The binder, an antibody Fv, covered a partly helical surface of an MftR C-terminal domain-containing protein from Mycobacteriaceae, together with an adjoining acidic loop. All structures and binding changes here came from computation, and none was measured experimentally.

Target: MDSTFRFLGADAAELLDEFLGRRHPDLRERVRRSGTVPASDAELIMVALSEELTNNLDEDWEPAGYGRTVSAVMAAFNRTRIAEWP

Starting design: VH: EVQLQQSGAELVKPGASVKLSCTASGFTYKGKQMHWVKQRPEQGLEWIGRINPSSGSTKYDPKFQGKATITADTSSNAAYLQLSSLTSEDTAVYFCARLLPDFDYWGQGTLVTVSS VL: DIVLTQSPASLAVSLGQRATISCRASESVSSLLINLLHWYQQKPGQPPKLLIYRASTLASGIPTRFSGSGSRTDFTLTINPVEADDVATYYCQQIRGGLRAFGGGTKLEIK

Predicted structure:
């Protein structure tokens, strides 16, 4: 998997990189150094995004505000992850 | 001291309607969803629906569309469940509840008995 | 409509032993690794009480002898060790699109 996340498009890739820098800096640094994202790190990124999403749900358990952005990035990231490691 | 106080038991005839109340104390009801749950004698729980009292927005389980109407009055900190065209299948305890992500509050339940 | 099937319908467990309760959904209740599946306890003559939310997270004030696991369609509530205070009926609940549905319940008794 491309460690620059270009497959997400520019805005989503920047958001994912900024999110990892805030919440998971060791993971971000490992991904940047290796130049590729192995399946195990892609799974950790999914878990991290899931945690962020759960903190941004409304009383109907639907994404709200920032949570809608996290949900969209997570869905796009997951499509590439599933395509790469079926 | 958050409490949900429900109205008293109802004995009603088939074909009638009934309106149950749930009054919140210890917090402002405004802006917080209220849920209604049915439990027939010695049976399981059935979610009826919920209301957001700030917007008046409601959602219902499809099985209760046309049977149940949920309303709220933020000035009295109350939510209401109206049941129409009552049959013996509507004989149950009806709970109101606040269902938050990590905790819940429930009323004591109101028994509705539909009897000819 | 997602149908939740709980098993067994009832079980009797000795004090100090493990109880295992199953909830199976007719369709996945998971979205993007979020399991919108909750567990409730209802003691006789009382309203229900939340035990576990999002399949595996304990609600406030719930003892760690309660645990939840599972994903997608298959979920488990475990009580270990069982205590006398655990005599109750246990319900799973799913949420999708702001709609909620309960399972049929599992009655736990002390043997």
């Amino acid at each position: 998997m491309d460690s620059t996340f270009r497959f997400l498009g520019a805005d989503a890739a920047e958001l994912l990189d900024e999110f990892l820098g805030r919440r998971h800096p060791d993971l971000r640094e490992r991904v940047r150094r290796s130049g590729t994202v192995p399946a195990s790190d892609a799974e950790l990124i999914m878990v991290a995004l899931s945690e962020e999403l759960t903190n941004n749900l409304d009383e109907d358990w639907e994404p709200a505000g920032y949570g809608r952005t996290v949900s969209a990035v997570m869905a796009a990231f997951n499509r590439t992850r599933i395509a790469e490691w079926p | 001291e958050v409490q949900l106080q429900q109205s008293g038991a109802e004995l009603v005839k088939p074909g009638a309607s009934v309106k149950l109340s749930c009054t919140a104390s210890g917090f402002t009801y405004k802006g917080k969803q209220m849920h209604w749950v049915k439990q027939r004698p010695e049976q399981g729980l059935e979610w009826i629906g919920r209301i957001n009292p700030s917007s008046g927005s409601t959602k219902y389980d499809p099985k209760f569309q046309g049977k149940a109407t949920i309303t709220a009055d933020t000035s009295s900190n109350a939510a209401y469940l109206q049941l129409s065209s009552l049959t013996s299948e509507d004989t149950a305890v009806y709970f109101c509840a606040r269902l938050l992500p990590d905790f819940d509050y429930w009323g004591q339940g109101t028994l509705v008995t539909v009897s000819s | 409509d997602i149908v939740l099937t709980q098993s067994p319908a009832s079980l009797a467990v000795s004090l100090g032993q493990r109880a295992t309760i199953s909830c199976r959904a007719s369709e996945s209740v998971s979205s993007l690794l979020i399991n919108l599946l909750h567990w409730y306890q209802q003691k006789p003559g009382q309203p229900p009480k939340l035990l576990i939310y999002r399949a595996s997270t304990l609600a406030s004030g719930i003892p760690t002898r309660f645990s939840g696991s599972g994903s997608r369609t298959d979920f488990t509530l475990t009580i270990n060790p069982v205590e006398a205070d655990d005599v109750a009926t246990y319900y799973c609940q799913q949420i999708r699109g702001g709609l909620r549905a309960f399972g049929g319940g599992t009655k736990l008794e002390i043997k």

Residues are numbered sequentially along each chain, not by an antibody scheme. At the start, light-chain CDR-L1 lay across target M46, V47, S50, L53, T54 and M74. In the target loop, E59 and D60 formed salt bridges with heavy-chain R98 and R50, respectively, while side chains from both antibody chains surrounded W61.

## Variant 1: light-chain S31->F/I95->V

Light-chain S31, in CDR-L1, had no consistent contact with the target, and I95, in CDR-L3, packed against target W61. The variant was predicted to bind much better and became the best design so far.

F31 reached target L53 and P63, V95 still met W61, and light-chain L32 gained contact with target S71. The new ring plausibly covered exposed hydrophobic surface, although the two substitutions were not tested separately.

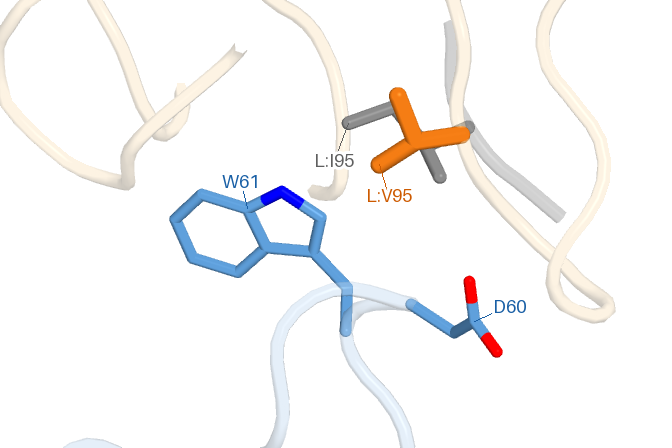
Light-chain I95->V near target D60 and W61, with the old side chain gray, the new one orange and target residues blue. The close-ups each come from a single predicted structure, whose polar contacts are dashed; the text follows the consensus of the predictions, so the two can differ.

## Variant 2: heavy-chain R50->E

Heavy-chain R50, in CDR-H2, formed a salt bridge with target D60. The predicted effect of reversing its charge was strongly negative.

The complex could not be modelled with confidence. Glutamate probably replaced attraction with repulsion beside the acidic loop.

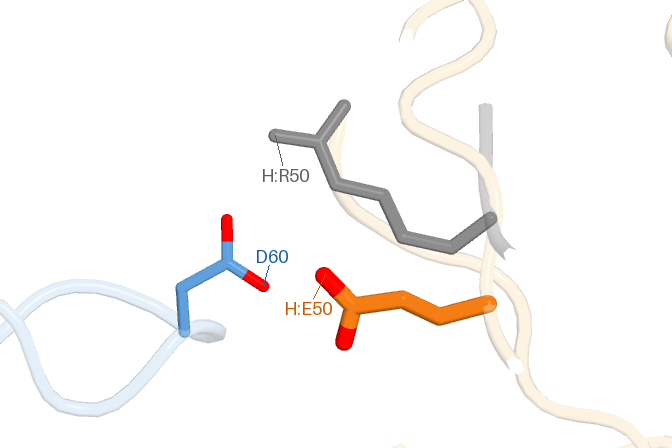
Heavy-chain R50->E beside target D60.

## Variant 3: light-chain L33->M/H38->G/G98->R

Light-chain L33 rested on target M46, S50 and M74. H38 both packed against and hydrogen-bonded to target W61, while G98 grazed target D60 and E62. This combination was predicted to bind much worse.

No reliable binding arrangement emerged. Removing the histidine side chain may have left W61 poorly supported, but either accompanying substitution could have contributed.

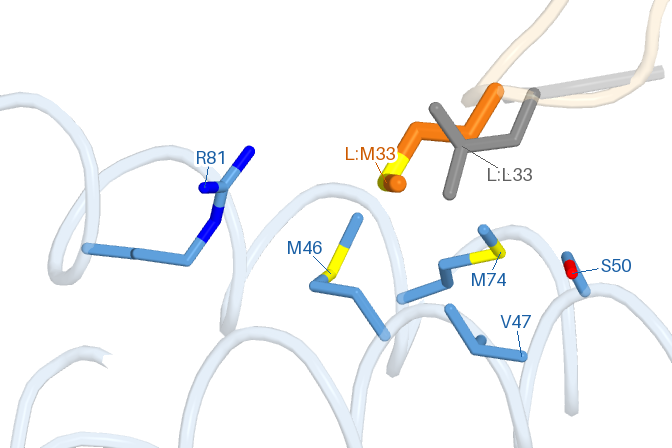
Light-chain L33->M with target M46, V47, S50, M74 and R81.

## Variant 4: light-chain L33->I

Here light-chain L33, lying against target M46, S50 and M74, was exchanged for its isomer. Predicted binding was worse.

I33 touched the same residues, but neighboring light-chain L32 lost its backbone hydrogen bond to target S50 and its packing against L53 and S71. Isoleucine branches closer to the backbone than leucine, which may have shifted the loop.

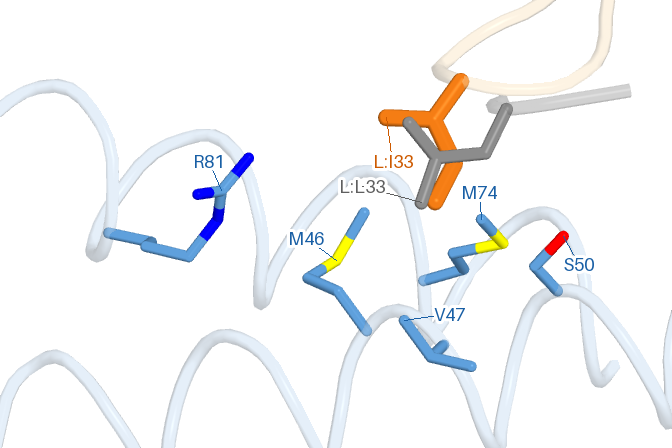
Light-chain L33->I among target M46, V47, S50, M74 and R81.

## Variant 5: light-chain G97->R/R100->Y

In CDR-L3, light-chain G97 only brushed target E62, and R100 hydrogen-bonded to the backbone of target E59. The pair had a large negative predicted effect.

The binder's placement became uncertain. Tyrosine may have failed to replace the arginine's hydrogen bond, or the loop may have needed glycine's flexibility.

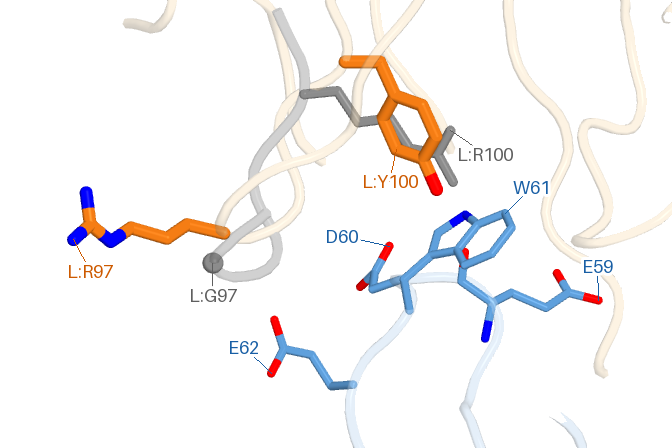
Light-chain R100->Y/G97->R alongside target E59, D60, W61 and E62.

## Variant 6: heavy-chain G31->K, light-chain L36->V

Heavy-chain G31, in CDR-H1, lay at the edge of target E59, and light-chain L36, in CDR-L1, packed against target W61. The variant was predicted to bind far worse.

K31 formed no salt bridge with E59, and V36 still touched W61. Light-chain G97 gained a backbone hydrogen bond to target E62, while heavy-chain K59 lost its salt bridge to that residue. That loss may have mattered, but the contacts did not clearly explain so large a drop.

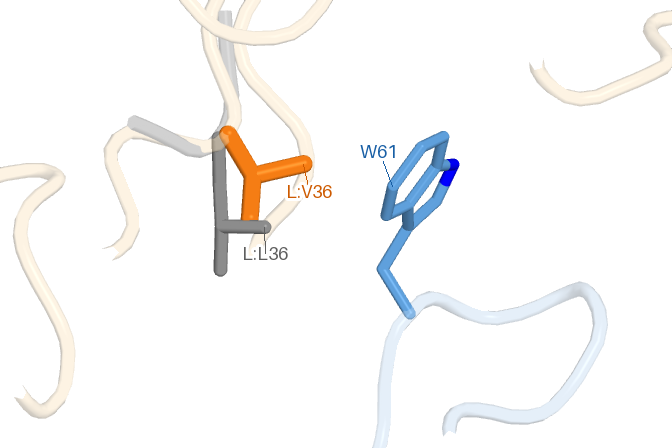
Light-chain L36->V next to target W61.

## Variant 7: light-chain L36->I/G97->Y

Light-chain L36 sat against target W61, and G97 had marginal contact with target E62. The predicted effect was negative.

I36 kept the W61 contact, and Y97 hardly engaged E62 despite its size. Light-chain G98 gained a backbone hydrogen bond to E62, but heavy-chain K59 lost its salt bridge to target D60. As in variant 6, a new backbone bond apparently did not make up for a disturbed charge pair.

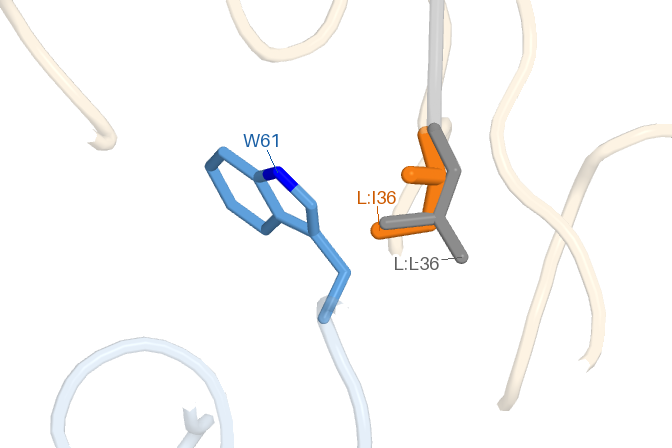
Light-chain L36->I next to target W61.

## Variant 8: heavy-chain G31->E, light-chain I34->T/L36->G

Heavy-chain G31 skimmed target E59. Light-chain I34 covered target L53 and T54, and L36 met W61. Together, the substitutions were predicted to weaken binding greatly.

The model gave no dependable complex. Two hydrophobic side chains had been reduced or removed and an acid placed near E59, any of which could have been costly.

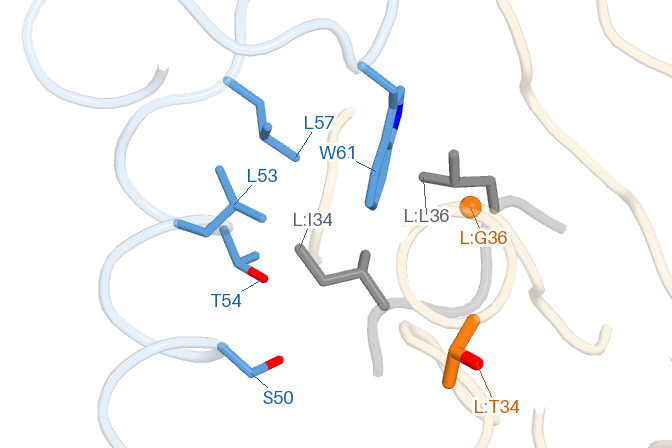
Light-chain I34->T/L36->G with target S50, L53, T54, L57 and W61.

## Variant 9: heavy-chain K59->Y, light-chain L32->I

Heavy-chain K59, in CDR-H2, formed salt bridges with target D60 and E62. Light-chain L32 packed against target L53, S71 and M74 and made a backbone hydrogen bond to S50. Predicted binding was much worse.

The docking was too uncertain to read contacts from. Tyrosine lacks the charge for those salt bridges, and isoleucine may have fitted the helical surface poorly.

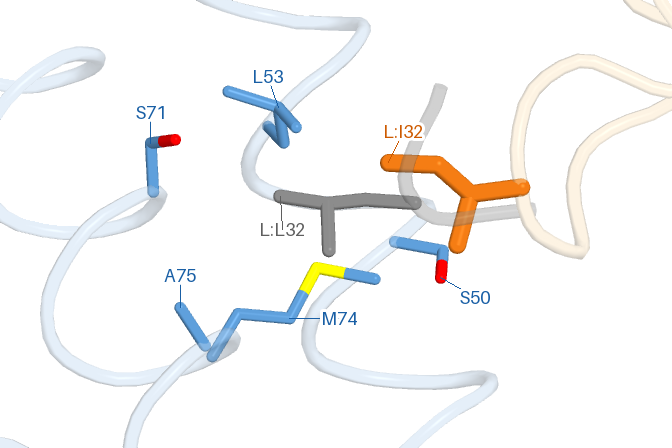
Light-chain L32->I with target S50, L53, S71, M74 and A75.

## Variant 10: light-chain L32->I/L33->F

These adjacent light-chain leucines together covered target M46, S50, L53, S71 and M74. The predicted effect of replacing both was strongly negative.

No trustworthy pose was obtained. Both replacements were hydrophobic, which suggested that side-chain shape mattered here. L32->I had now appeared in two poor variants, though never alone.

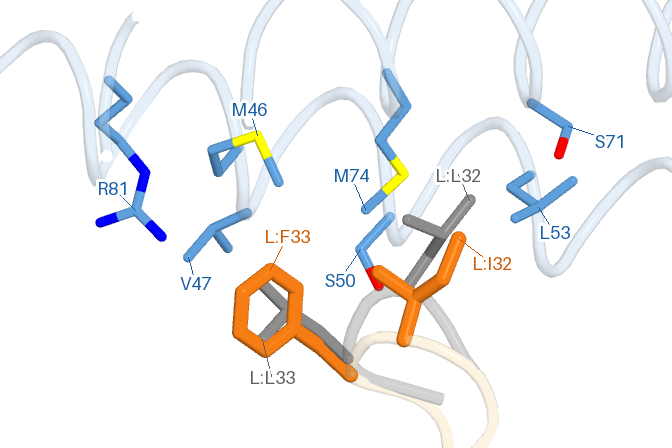
Light-chain L32->I/L33->F facing target M46, V47, S50, L53, S71, M74 and R81.

## Variant 11: light-chain Y53->S

Light-chain Y53, a framework residue, made only glancing contact with target W61. Predicted binding was essentially unchanged, and the substitution was not kept.

S53 remained peripheral, and light-chain H38 lost its hydrogen bond to W61. Neither that bond nor the tyrosine ring seemed essential.

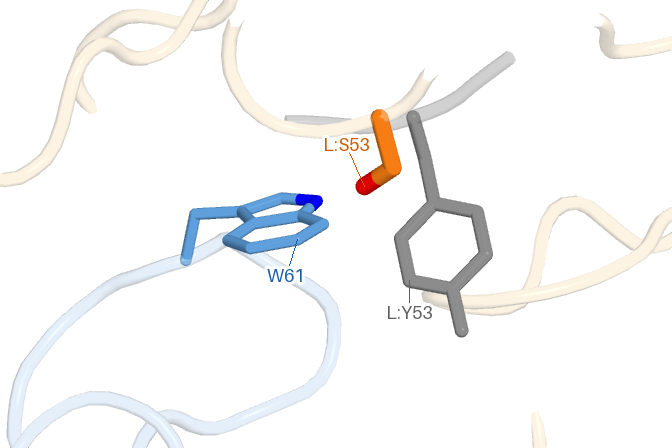
Light-chain Y53->S near target W61.

## Variant 12: heavy-chain K59->F, light-chain L33->M

Heavy-chain K59 paired with target D60 and E62, while light-chain L33 contacted target M46, S50 and M74. This variant was predicted to bind much worse.

Its position on the target was unresolved. Like tyrosine, phenylalanine removed a positive charge facing the acidic loop. However, L33->M had also been part of variant 3, so the cause remained ambiguous.

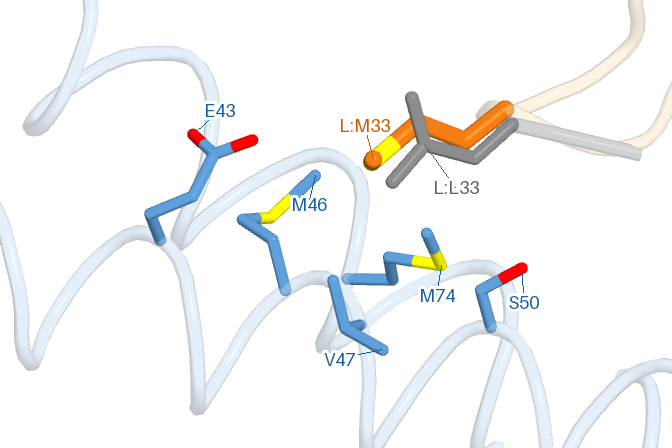
Light-chain L33->M with target E43, M46, V47, S50 and M74.

## Variant 13: light-chain L32->Q

Light-chain L32 lay against target L53, S71 and M74, with a backbone hydrogen bond to S50. With glutamine there, the antibody was predicted to bind better, and this became the best design so far.

Q32 preserved those contacts and added hydrogen bonds to the side chain and backbone of target S71. Glutamine probably suited this mixed surface because its methylene groups could pack while its amide reached polar partners, which neither leucine nor isoleucine can bond with through the side chain.

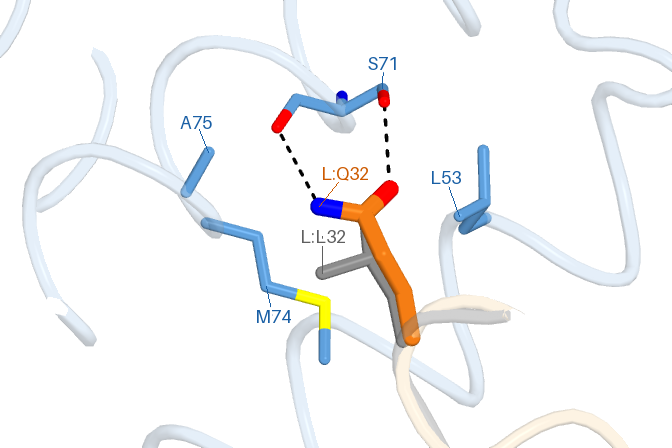
Light-chain L32->Q among target L53, S71, M74 and A75.

## Variant 14: heavy-chain Q33->L/P101->K, light-chain R54->L

Heavy-chain Q33, in CDR-H1, packed against target E59, made a backbone hydrogen bond to it and also hydrogen-bonded to D60. Heavy-chain P101, in CDR-H3, touched target W61, and light-chain R54, in CDR-L2, touched target T54 and W61. The predicted effect was positive, and all three substitutions were carried into the best design so far.

Heavy-chain L33 kept the E59 contacts but not the D60 bond. K101 packed against target L57 and W61 and hydrogen-bonded to the L57 backbone. Light-chain L54 retained only W61, while light-chain L36 lost contact with it. The lysine's longer reach may have outweighed these losses, though no variant isolated it.

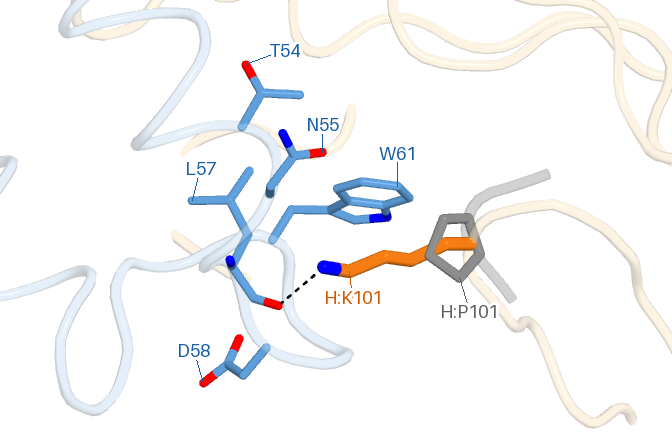
Heavy-chain P101->K with target T54, N55, L57, D58 and W61.

## Variant 15: heavy-chain K32->H, light-chain I34->S

Heavy-chain K32, in CDR-H1, scarcely reached target E59, whereas light-chain I34 packed against target L53 and T54. Binding was predicted to be far worse.

H32 packed against E59 and hydrogen-bonded to it, but S34 only grazed target S50 and T54. Heavy-chain K101 gained a hydrogen bond to the target T54 backbone, and light-chain F31 and L54 picked up target L53 and T54, respectively. These additions apparently could not replace the isoleucine's hydrophobic bulk, a reading consistent with variant 8.

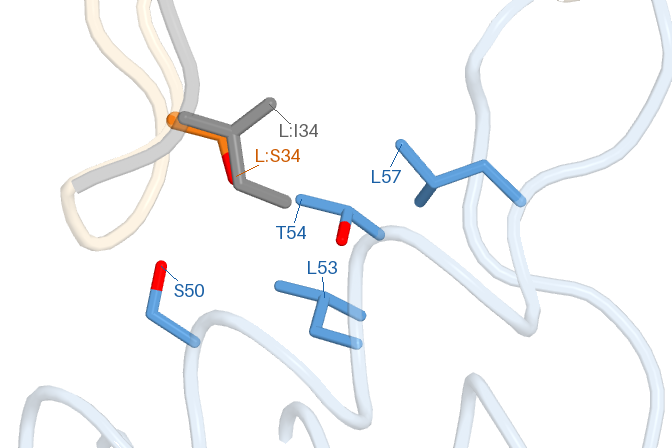
Light-chain I34->S facing target S50, L53, T54 and L57.

## Variant 16: heavy-chain K32->L, light-chain F31->W/L33->Y

Heavy-chain K32 bordered target E59. Light-chain F31 rested on target P63, and light-chain L33 on target M46, V47, S50 and M74. The combined predicted effect was negative.

Heavy-chain L32 stayed peripheral, and W31 added target L53. Y33 hydrogen-bonded to target E43 and R81 and packed against E43, but left S50. Heavy-chain K101 switched its hydrogen bond from the backbone of target L57 to that of T54. The larger rings may have displaced the binder, although the contacts alone did not explain the decline.

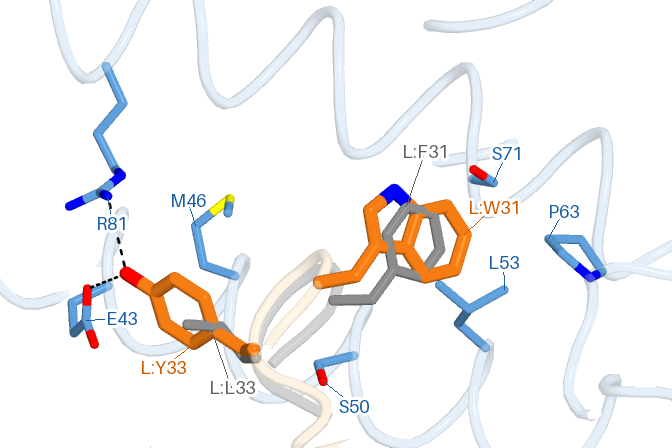
Light-chain L33->Y/F31->W with target E43, M46, S50, L53, P63, S71 and R81.

## Variant 17: heavy-chain R98->N/L100->K

In CDR-H3, heavy-chain R98 no longer held a stable target contact, and L100 just brushed target E59. The predicted effect was neutral, so neither substitution was retained.

N98 lightly touched E59, and K100 found no lasting partner. Both positions appeared to contribute little at this stage.

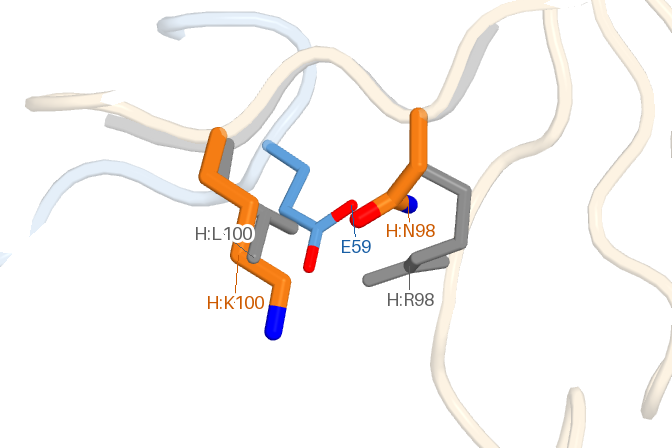
Heavy-chain L100->K/R98->N near target E59.

## The resulting design

Variant 14 was the best overall, combining heavy-chain Q33->L/P101->K with light-chain S31->F/L32->Q/R54->L/I95->V. It was predicted to bind much better than the starting design, with a confidently modelled interface.

Final design: VH: EVQLQQSGAELVKPGASVKLSCTASGFTYKGKLMHWVKQRPEQGLEWIGRINPSSGSTKYDPKFQGKATITADTSSNAAYLQLSSLTSEDTAVYFCARLLKDFDYWGQGTLVTVSS VL: DIVLTQSPASLAVSLGQRATISCRASESVSFQLINLLHWYQQKPGQPPKLLIYLASTLASGIPTRFSGSGSRTDFTLTINPVEADDVATYYCQQVRGGLRAFGGGTKLEIK

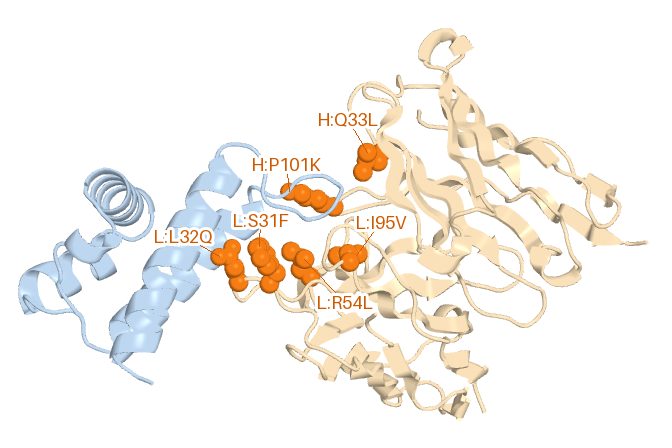
The whole final complex, with the target pale blue, the binder pale orange and side chains that differ from the start as orange spheres.

## What the predictions favored

On the target's helices, the predictions favored closely fitted light-chain side chains: leucine at 33 against target M46, V47, S50 and M74, isoleucine at 34 over L53 and T54, and glutamine at 32 to combine packing with hydrogen bonds to S71. Phenylalanine at light-chain 31 covered target P63, though it was introduced only alongside V95.

At the acidic loop, they favored positive side chains with direct partners: heavy-chain R50 for target D60, heavy-chain K59 for D60 and E62, and light-chain R100 for the E59 backbone. Heavy-chain L33 also held E59. Target W61 was enclosed by light-chain H38, L54 and V95 and by heavy-chain K101, which also bonded to the target L57 backbone.

The clearest predicted penalties came from an acid at heavy-chain 50 and isoleucine at light-chain 33. Combined substitutions also argued, less directly, against aromatics at heavy-chain 59, small polar residues at light-chain 34, and replacing light-chain L36 or the CDR-L3 glycines. Extra contacts or positive charge alone did not ensure better predicted binding.